User: What chemical problem does this site on an Acidobacteriota MoaD/ThiS family protein pose for an antibody Fv?

Target: MIELEYNLMLAELAGKSGETLDIGASLPLPELEARLGFPPDSVGMLLINGAWAPLDSVIKDGDFVQLYPHMEGG

Starting design: VH: QVQLVQSGAEVKKPGASVKVSCKASGYTFLSYFIVWVRQAPGQGLEWMGDLITFYDLIFYSENFKGRVTMTRDTSTSTVYMELSSLRSEDTAVYYCARGDEDYQALDHWGQGTLVTVSS VL: DIQMTQSPSSLSASVGDRVTITCQASQDISDYLSWYQQKPGKAPKLLIYYADNLEDGVPSRFSGSGSGQDYTLTISSLQPEDFATYYCLQYYGSPATFGQGTKLEIK

Predicted structure:
Amino acid sequence: MIELEYNLMLAELAGKSGETLDIGASLPLPELEARLGFPPDSVGMLLINGAWAPLDSVIKDGDFVQLYPHMEGG
Amino acid sequence: QVQLVQSGAEVKKPGASVKVSCKASGYTFLSYFIVWVRQAPGQGLEWMGDLITFYDLIFYSENFKGRVTMTRDTSTSTVYMELSSLRSEDTAVYYCARGDEDYQALDHWGQGTLVTVSS
Amino acid sequence: DIQMTQSPSSLSASVGDRVTITCQASQDISDYLSWYQQKPGKAPKLLIYYADNLEDGVPSRFSGSGSGQDYTLTISSLQPEDFATYYCLQYYGSPATFGQGTKLEIK
Repeated sequence: MIELEYNLMLAELAGKSGETLDIGASLPLPELEARLGFPPDSVGMLLINGAWAPLDSVIKDGDFVQLYPHMEGG
Repeated sequence: QVQLVQSGAEVKKPGASVKVSCKASGYTFLSYFIVWVRQAPGQGLEWMGDLITFYDLIFYSENFKGRVTMTRDTSTSTVYMELSSLRSEDTAVYYCARGDEDYQALDHWGQGTLVTVSS
Repeated sequence: DIQMTQSPSSLSASVGDRVTITCQASQDISDYLSWYQQKPGKAPKLLIYYADNLEDGVPSRFSGSGSGQDYTLTISSLQPEDFATYYCLQYYGSPATFGQGTKLEIK
């Protein structure tokens, strides 16, 4: 199980501010996006357990995952 | 053109605090993050932390543990770094630099701010 | 924390020489590596981003290569203005880490 937090417009896209999800042992971010029904490349910043992680990180069972949309250009 | 203009040099006594400003211009302030880097005399570059301006998220280096505070003022496109409990090894040039979300490279740097800590 | 081992720490070379500088990360950093040039009394200047992309305005004699843990900066034909200290930076999320630097002296 992971704990998910959805920030800014991602909360509206998800229809909730957070949830818990069973991913098995691990899941890459693009597969998580697909499973959540998000368009590809919806996440601009990924935090794993409070730390800034690259978007190519693998999310693991037990992680606290915070998802942010891309920074908006002007 | 992109510019990062820092506040002027400071001379401080041990135990004091210093607050360095970095004013950004020539780009959309919230579209890039800001990194603070310092360089002691004759030494290499040291990452101090970053402020993700769009989300107002801050990640500090553990080497400074509780002595560094970073803030932003979006109305003036300015970021600040405050280092407290100064000691002689904090004598360094302090740089701000902007980073881009896609490549995480520091493409523009401020001119640097010399902070001298002496008794 | 990801450690960066930059080598050599210093070197001397002649105008026209091919120079290489290496950085090794303690783990795979997925090309989140950039190279900087710093001249005395000046702020660092970005040369190469994302392992092998040349920053606009940087002469084409500079190039970057590598992947995974091992990265290289190459100057194909050294010029007098290339006298400087060079740093790599890994920025595979926070915390970021600079290499120790390479001081390049022109003979």

Expert: The binder must cover oily and aromatic side chains, including target Met45, Leu47, Trp52, Tyr68 and Met71, while accommodating polar neighbours and exposed backbone. Every structure and outcome here is computed, not measured. Numbering runs sequentially along each chain, and binder residues are called heavy or light.

User: Is the heavy Y32L plus Y55I variant a weaker or stronger partner?

Expert: Weaker, the prediction suggests. Heavy Tyr32 only grazes target Met71, but heavy Tyr55 lies against target Leu8, Met45, Tyr68 and Met71 and hydrogen-bonds to the Pro69 backbone. The variant has no reliable placement. Losing that ring is a plausible cause, though the substitutions are not separated.

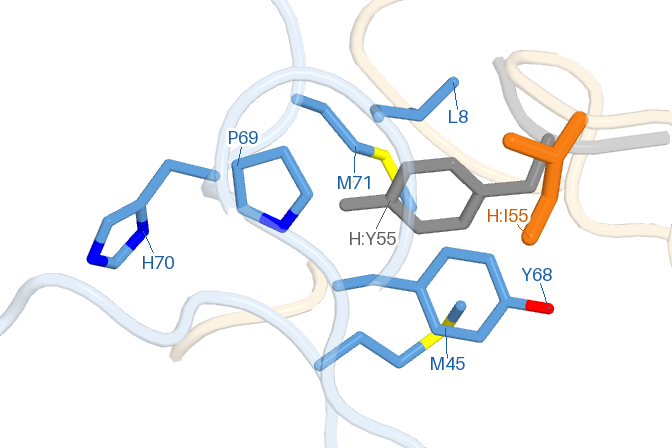
Heavy Y55I near target Leu8, Met45 and Tyr68, with the old side chain gray, the new orange and the target blue. These views use one predicted model apiece and draw its polar contacts as dashes; the discussion ignores those that don't recur across predictions.

User: What is the net effect of heavy L30Y on the incumbent, still the starting design?

Expert: No net effect is predicted. Leucine brushes target Met71, and tyrosine merely brushes Glu72 as well. Heavy Leu30 stays.

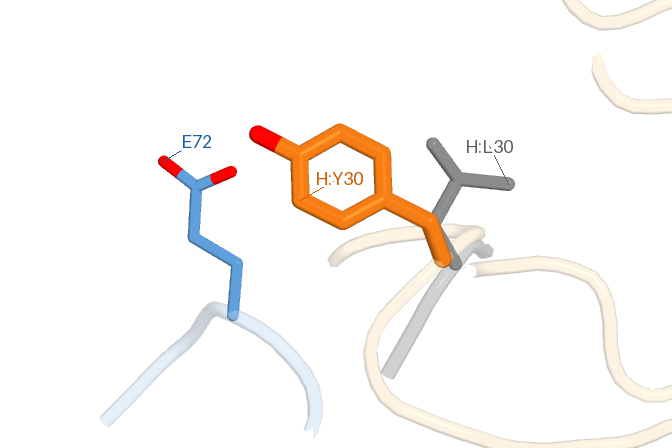
Heavy L30Y near target Glu72.

User: Do heavy D50G and light Y92Q make a better or worse binder?

Expert: A worse one, as modelled. Heavy Gly50 loses the aspartate's faint contact with target Trp52. Light Gln92 still meets target Pro54 but drops the tyrosine's hydrogen bond to Asp56, although light Tyr32 picks up both contacts. Either substitution could be responsible.

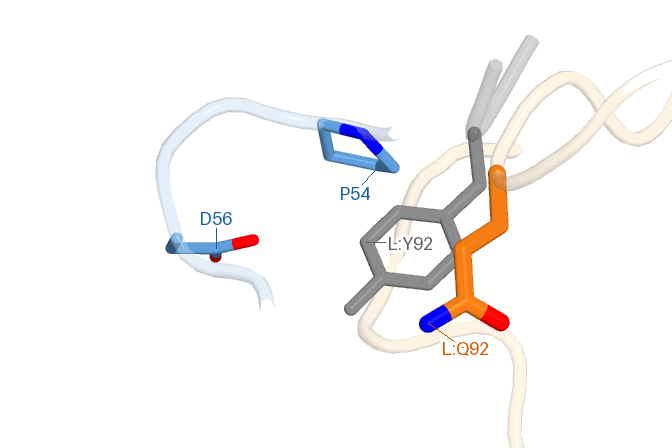
Light Y92Q with target Pro54 and Asp56.

User: Is the variant with heavy L57F and E101R weaker or stronger?

Expert: Much weaker, by prediction. Heavy Leu57 rests on target Leu47 and Tyr68, while heavy Glu101 hydrogen-bonds to target His70 and the Met71 backbone. No dependable arrangement emerges afterward. Arginine cannot accept hydrogen bonds as glutamate does, and phenylalanine may crowd its neighbours.

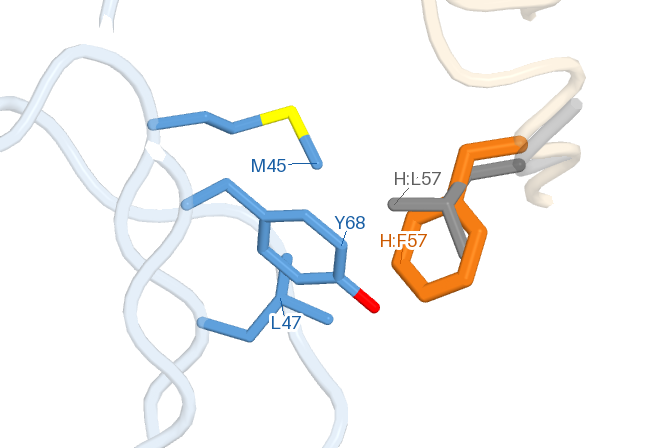
Heavy L57F with target Met45, Leu47 and Tyr68.

User: What does heavy Y55F do to binding?

Expert: It gives a predicted net gain and becomes the incumbent. Removing the hydroxyl from this CDR-H2 ring sacrifices the hydrogen bond to target Pro69, but phenylalanine keeps the nonpolar contacts and settles against Pro69 itself. Perhaps that bond does not repay the cost of stripping water from the hydroxyl.

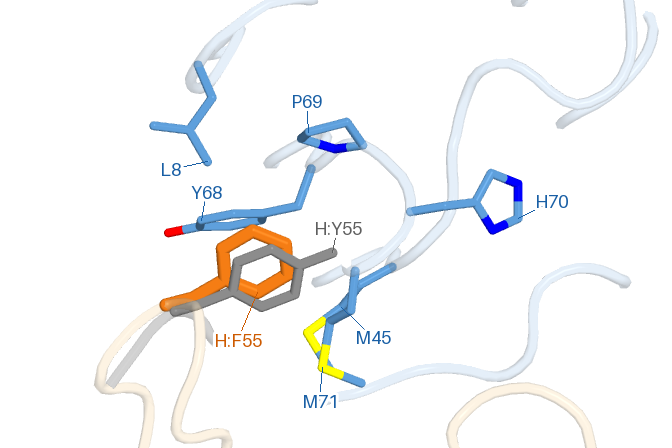
Heavy Y55F with target Leu8, Met45, Tyr68 and Pro69.

User: Would heavy F55Y with light Y91N bind better or worse?

Expert: Worse, in the model. The backbone bond to target Pro69 returns, while light Asn91 loses the tyrosine's contact with target Trp52. Undoing the previous gain could suffice, so the asparagine's share is unclear.

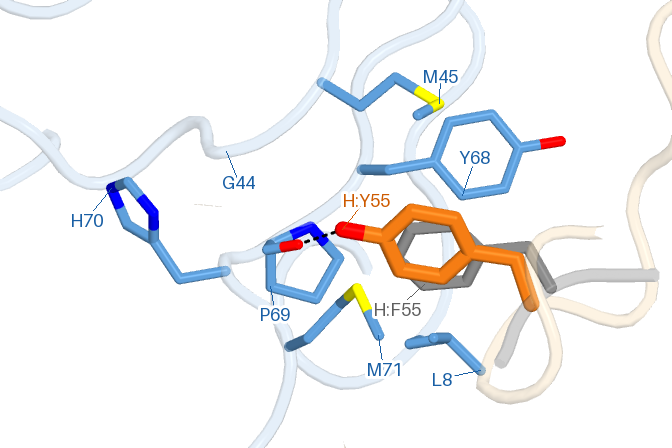
Heavy F55Y with target Met45, Tyr68 and Pro69.

User: Do heavy S31D and light G93K give a weaker or stronger partner?

Expert: A weaker one is expected. Heavy Asp31 contacts target Gly73, where serine only skims the tail, and light residue 93 stays marginal to target Trp52 and Pro54. Light Ser30 loses its bond to target Asp56. Repulsion between heavy Asp31 and target Glu72 is possible but unproven.

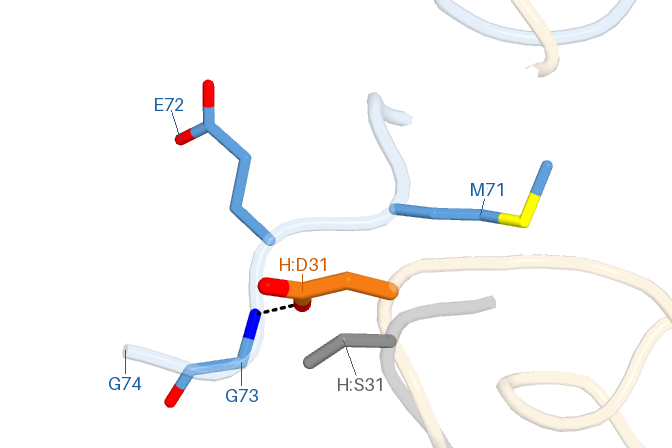
Heavy S31D with target Glu72, Gly73 and Gly74.

User: What is the net effect of heavy F54P and D102K?

Expert: A computed gain, and both carry forward. Proline keeps the phenylalanine's contact with target Met71 but gives up Leu8, while heavy Phe33 now reaches Met71. Neither residue at heavy 102 steadily touches the target. Proline may stiffen CDR-H2, and lysine may suit this acidic target, but the credit cannot be divided.

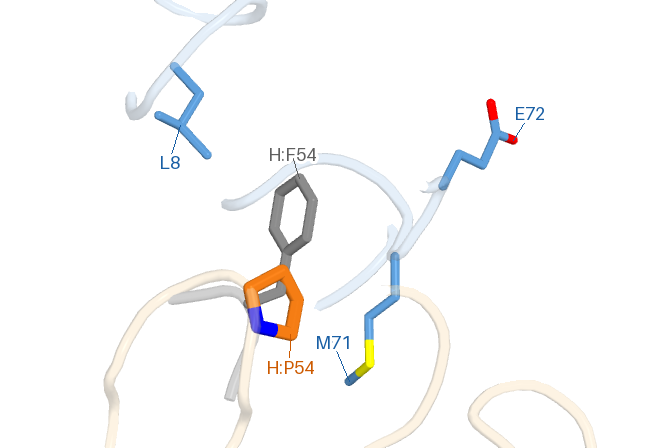
Heavy F54P with target Leu8 and Met71.

User: Is heavy F33V better or worse?

Expert: Worse for predicted binding. This CDR-H1 phenylalanine spans target Trp52 and Met71. Valine retains only Met71, apparently being too short to bridge them.

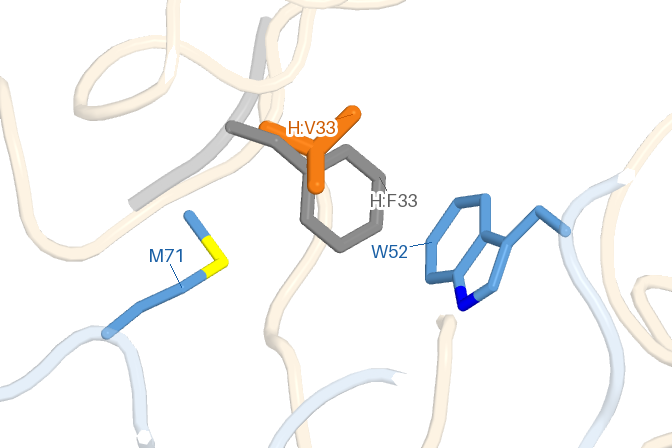
Heavy F33V with target Trp52 and Met71.

User: Does heavy E101L weaken or strengthen the pairing?

Expert: The model says it weakens it. Leucine contacts target Met45, Trp52 and Met71 but forfeits the glutamate's hydrogen bonds to His70 and the Met71 backbone. Added nonpolar contact seems a poor exchange for that CDR-H3 anchor.

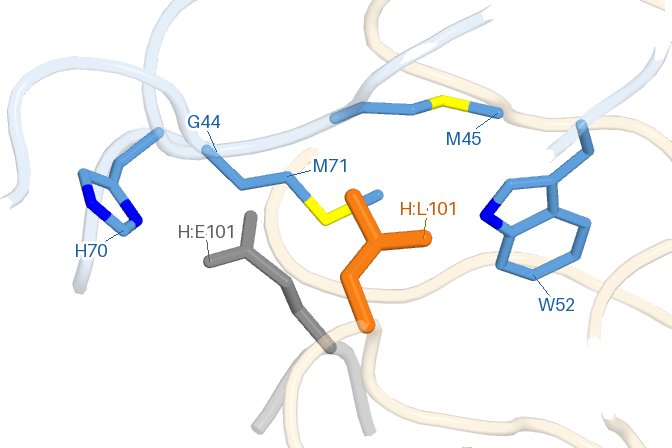
Heavy E101L with target Met45, Trp52, His70 and Met71.

User: What is the net result of heavy F33L with F59M?

Expert: A predicted loss. Heavy Leu33 keeps target Trp52 but loses Met71. Heavy Met59 keeps target Leu47 and Trp52 but loses Met45 and Ala51. Light Ser94 gains a backbone bond to target Trp52, which apparently cannot offset the missing rings.

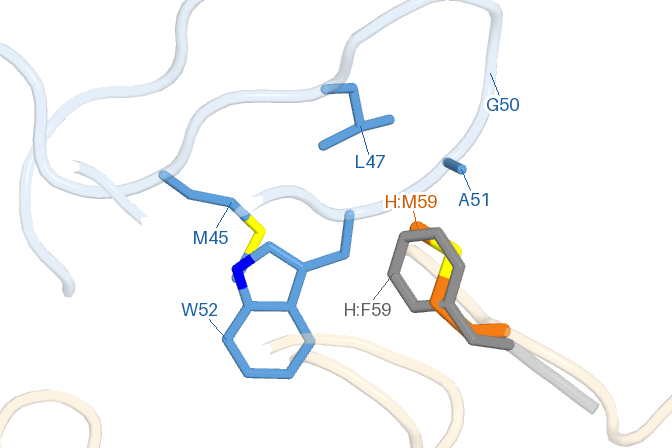
Heavy F59M with target Met45, Leu47, Ala51 and Trp52.

User: Does heavy S31T make a better or worse binder?

Expert: Neither; the prediction stays comparable. Serine's hydrogen bond to the target Gly73 backbone gives way to threonine resting against Glu72, suggesting that bond is dispensable. Serine stays.

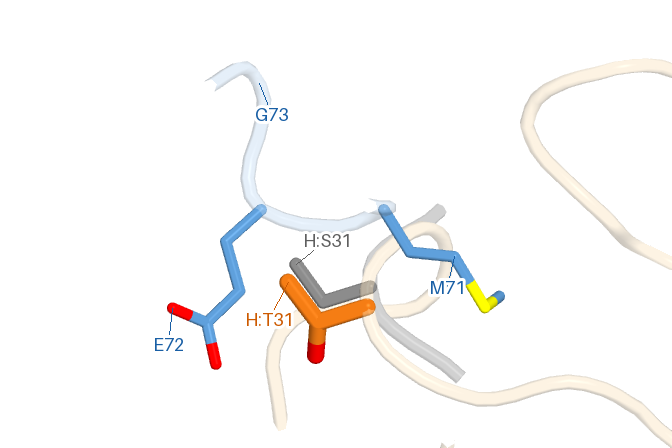
Heavy S31T with target Glu72 and Gly73.

User: Is the heavy L57I plus Q104K variant weaker or stronger?

Expert: Stronger, as computed, making it the incumbent. Isoleucine keeps target Tyr68 but releases Met45 and Leu47. Lysine, like glutamine, lies against target Trp52. Heavy Glu101 gains target Gly44 and light Tyr32 gains Pro54, while light Ser30 and Tyr92 lose their bonds to Asp56. A cation beside an aromatic ring can be favourable, but the contacts do not clearly explain the gain.

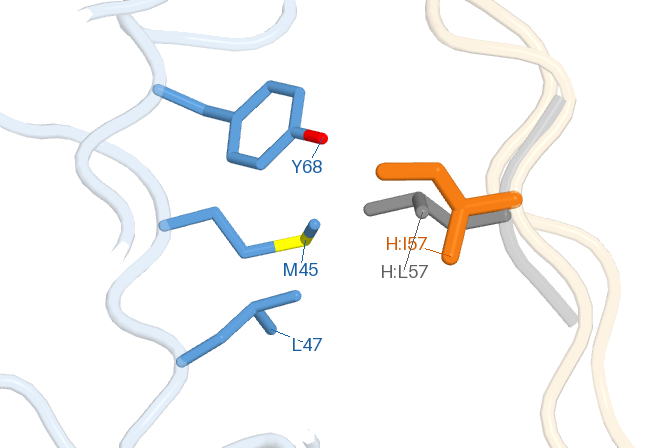
Heavy L57I with target Met45, Leu47 and Tyr68.

User: How does heavy F55L affect binding?

Expert: It brings a large predicted loss. Phenylalanine touches target Leu8, Met45, Tyr68 and Pro69, whereas leucine reaches only Tyr68. Being hydrophobic seems insufficient without the ring's breadth.

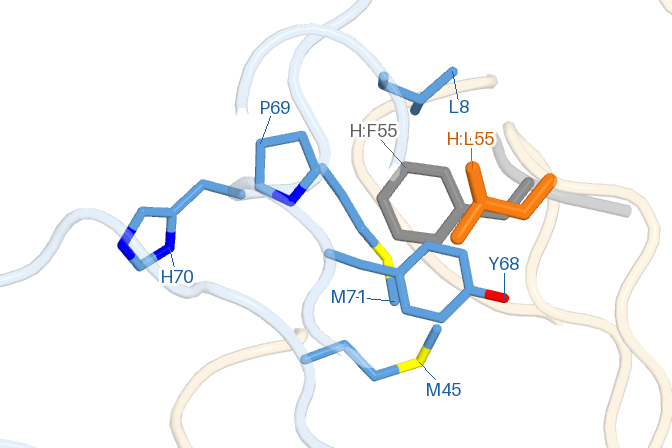
Heavy F55L with target Leu8, Met45, Tyr68 and Pro69.

User: Are heavy I58T and A105Y together better or worse?

Expert: Neither, by prediction. These positions make no lasting target contact before or after, and neither substitution is kept.

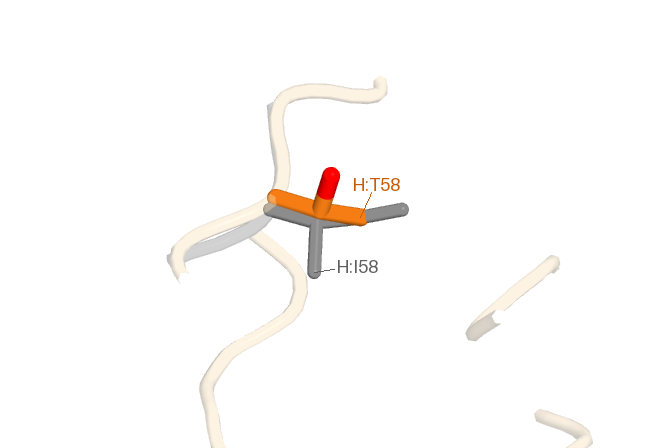
Heavy I58T, with no target residue near enough to draw.

User: Do heavy P54G and F55Y yield a weaker or stronger partner?

Expert: Weaker, the model indicates. Heavy Tyr55 hydrogen-bonds to the backbone of target Pro69, His70 and Met71, but heavy Gly54 and Phe33 lose touch with Met71. Glycine may loosen the loop, and tyrosine has already trailed phenylalanine here.

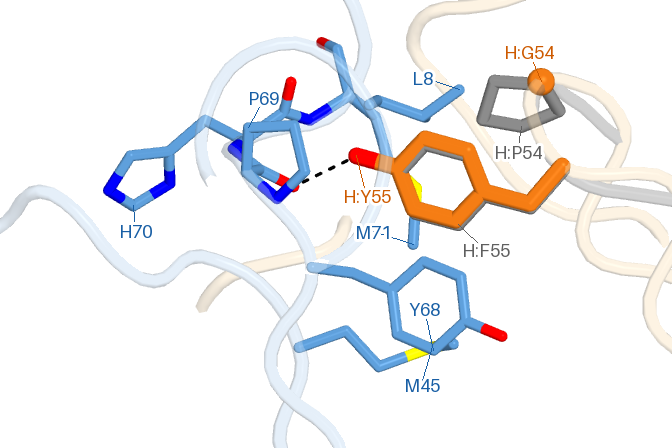
Heavy P54G and F55Y with target Tyr68, Pro69, His70 and Met71.

User: Which design comes out best overall?

Expert: The one carrying heavy F54P, Y55F, L57I, D102K and Q104K. It is predicted to bind far better than the start, with a confidently modelled interface.

Final design: VH: QVQLVQSGAEVKKPGASVKVSCKASGYTFLSYFIVWVRQAPGQGLEWMGDLITPFDIIFYSENFKGRVTMTRDTSTSTVYMELSSLRSEDTAVYYCARGDEKYKALDHWGQGTLVTVSS VL: DIQMTQSPSSLSASVGDRVTITCQASQDISDYLSWYQQKPGKAPKLLIYYADNLEDGVPSRFSGSGSGQDYTLTISSLQPEDFATYYCLQYYGSPATFGQGTKLEIK

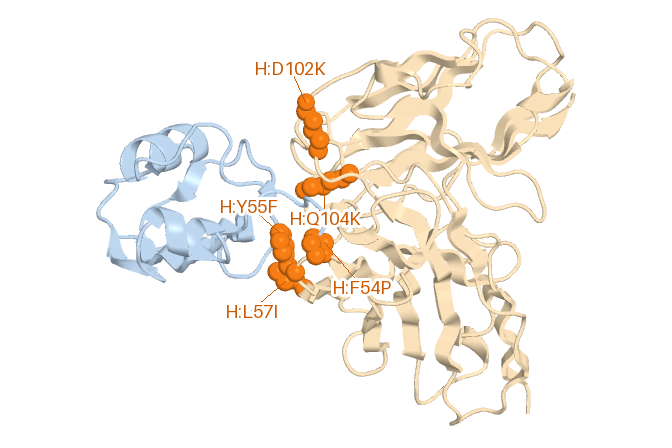
The final complex, with the target pale blue, the binder pale orange and the changed side chains as orange spheres.

User: What does this target want from a binder?

Expert: The predictions favour phenylalanine at heavy 55 against target Leu8, Met45, Tyr68 and Pro69, another at heavy 33 bridging Trp52 and Met71, and glutamate at heavy 101 bonding to His70 and the Met71 backbone. Heavy Ile52 and Phe59 extend the nonpolar cover around target Trp52, and light Tyr32 and Tyr92 meet target Pro54. Heavy Pro54 with Lys102, and heavy Ile57 with Lys104, are supported only as pairs.

They disfavour smaller aliphatic side chains at heavy 33 or 55, a hydroxyl on the heavy 55 ring, and loss of the heavy 101 carboxylate. The substitutions tried at heavy 30, 58 and 105 make little predicted difference.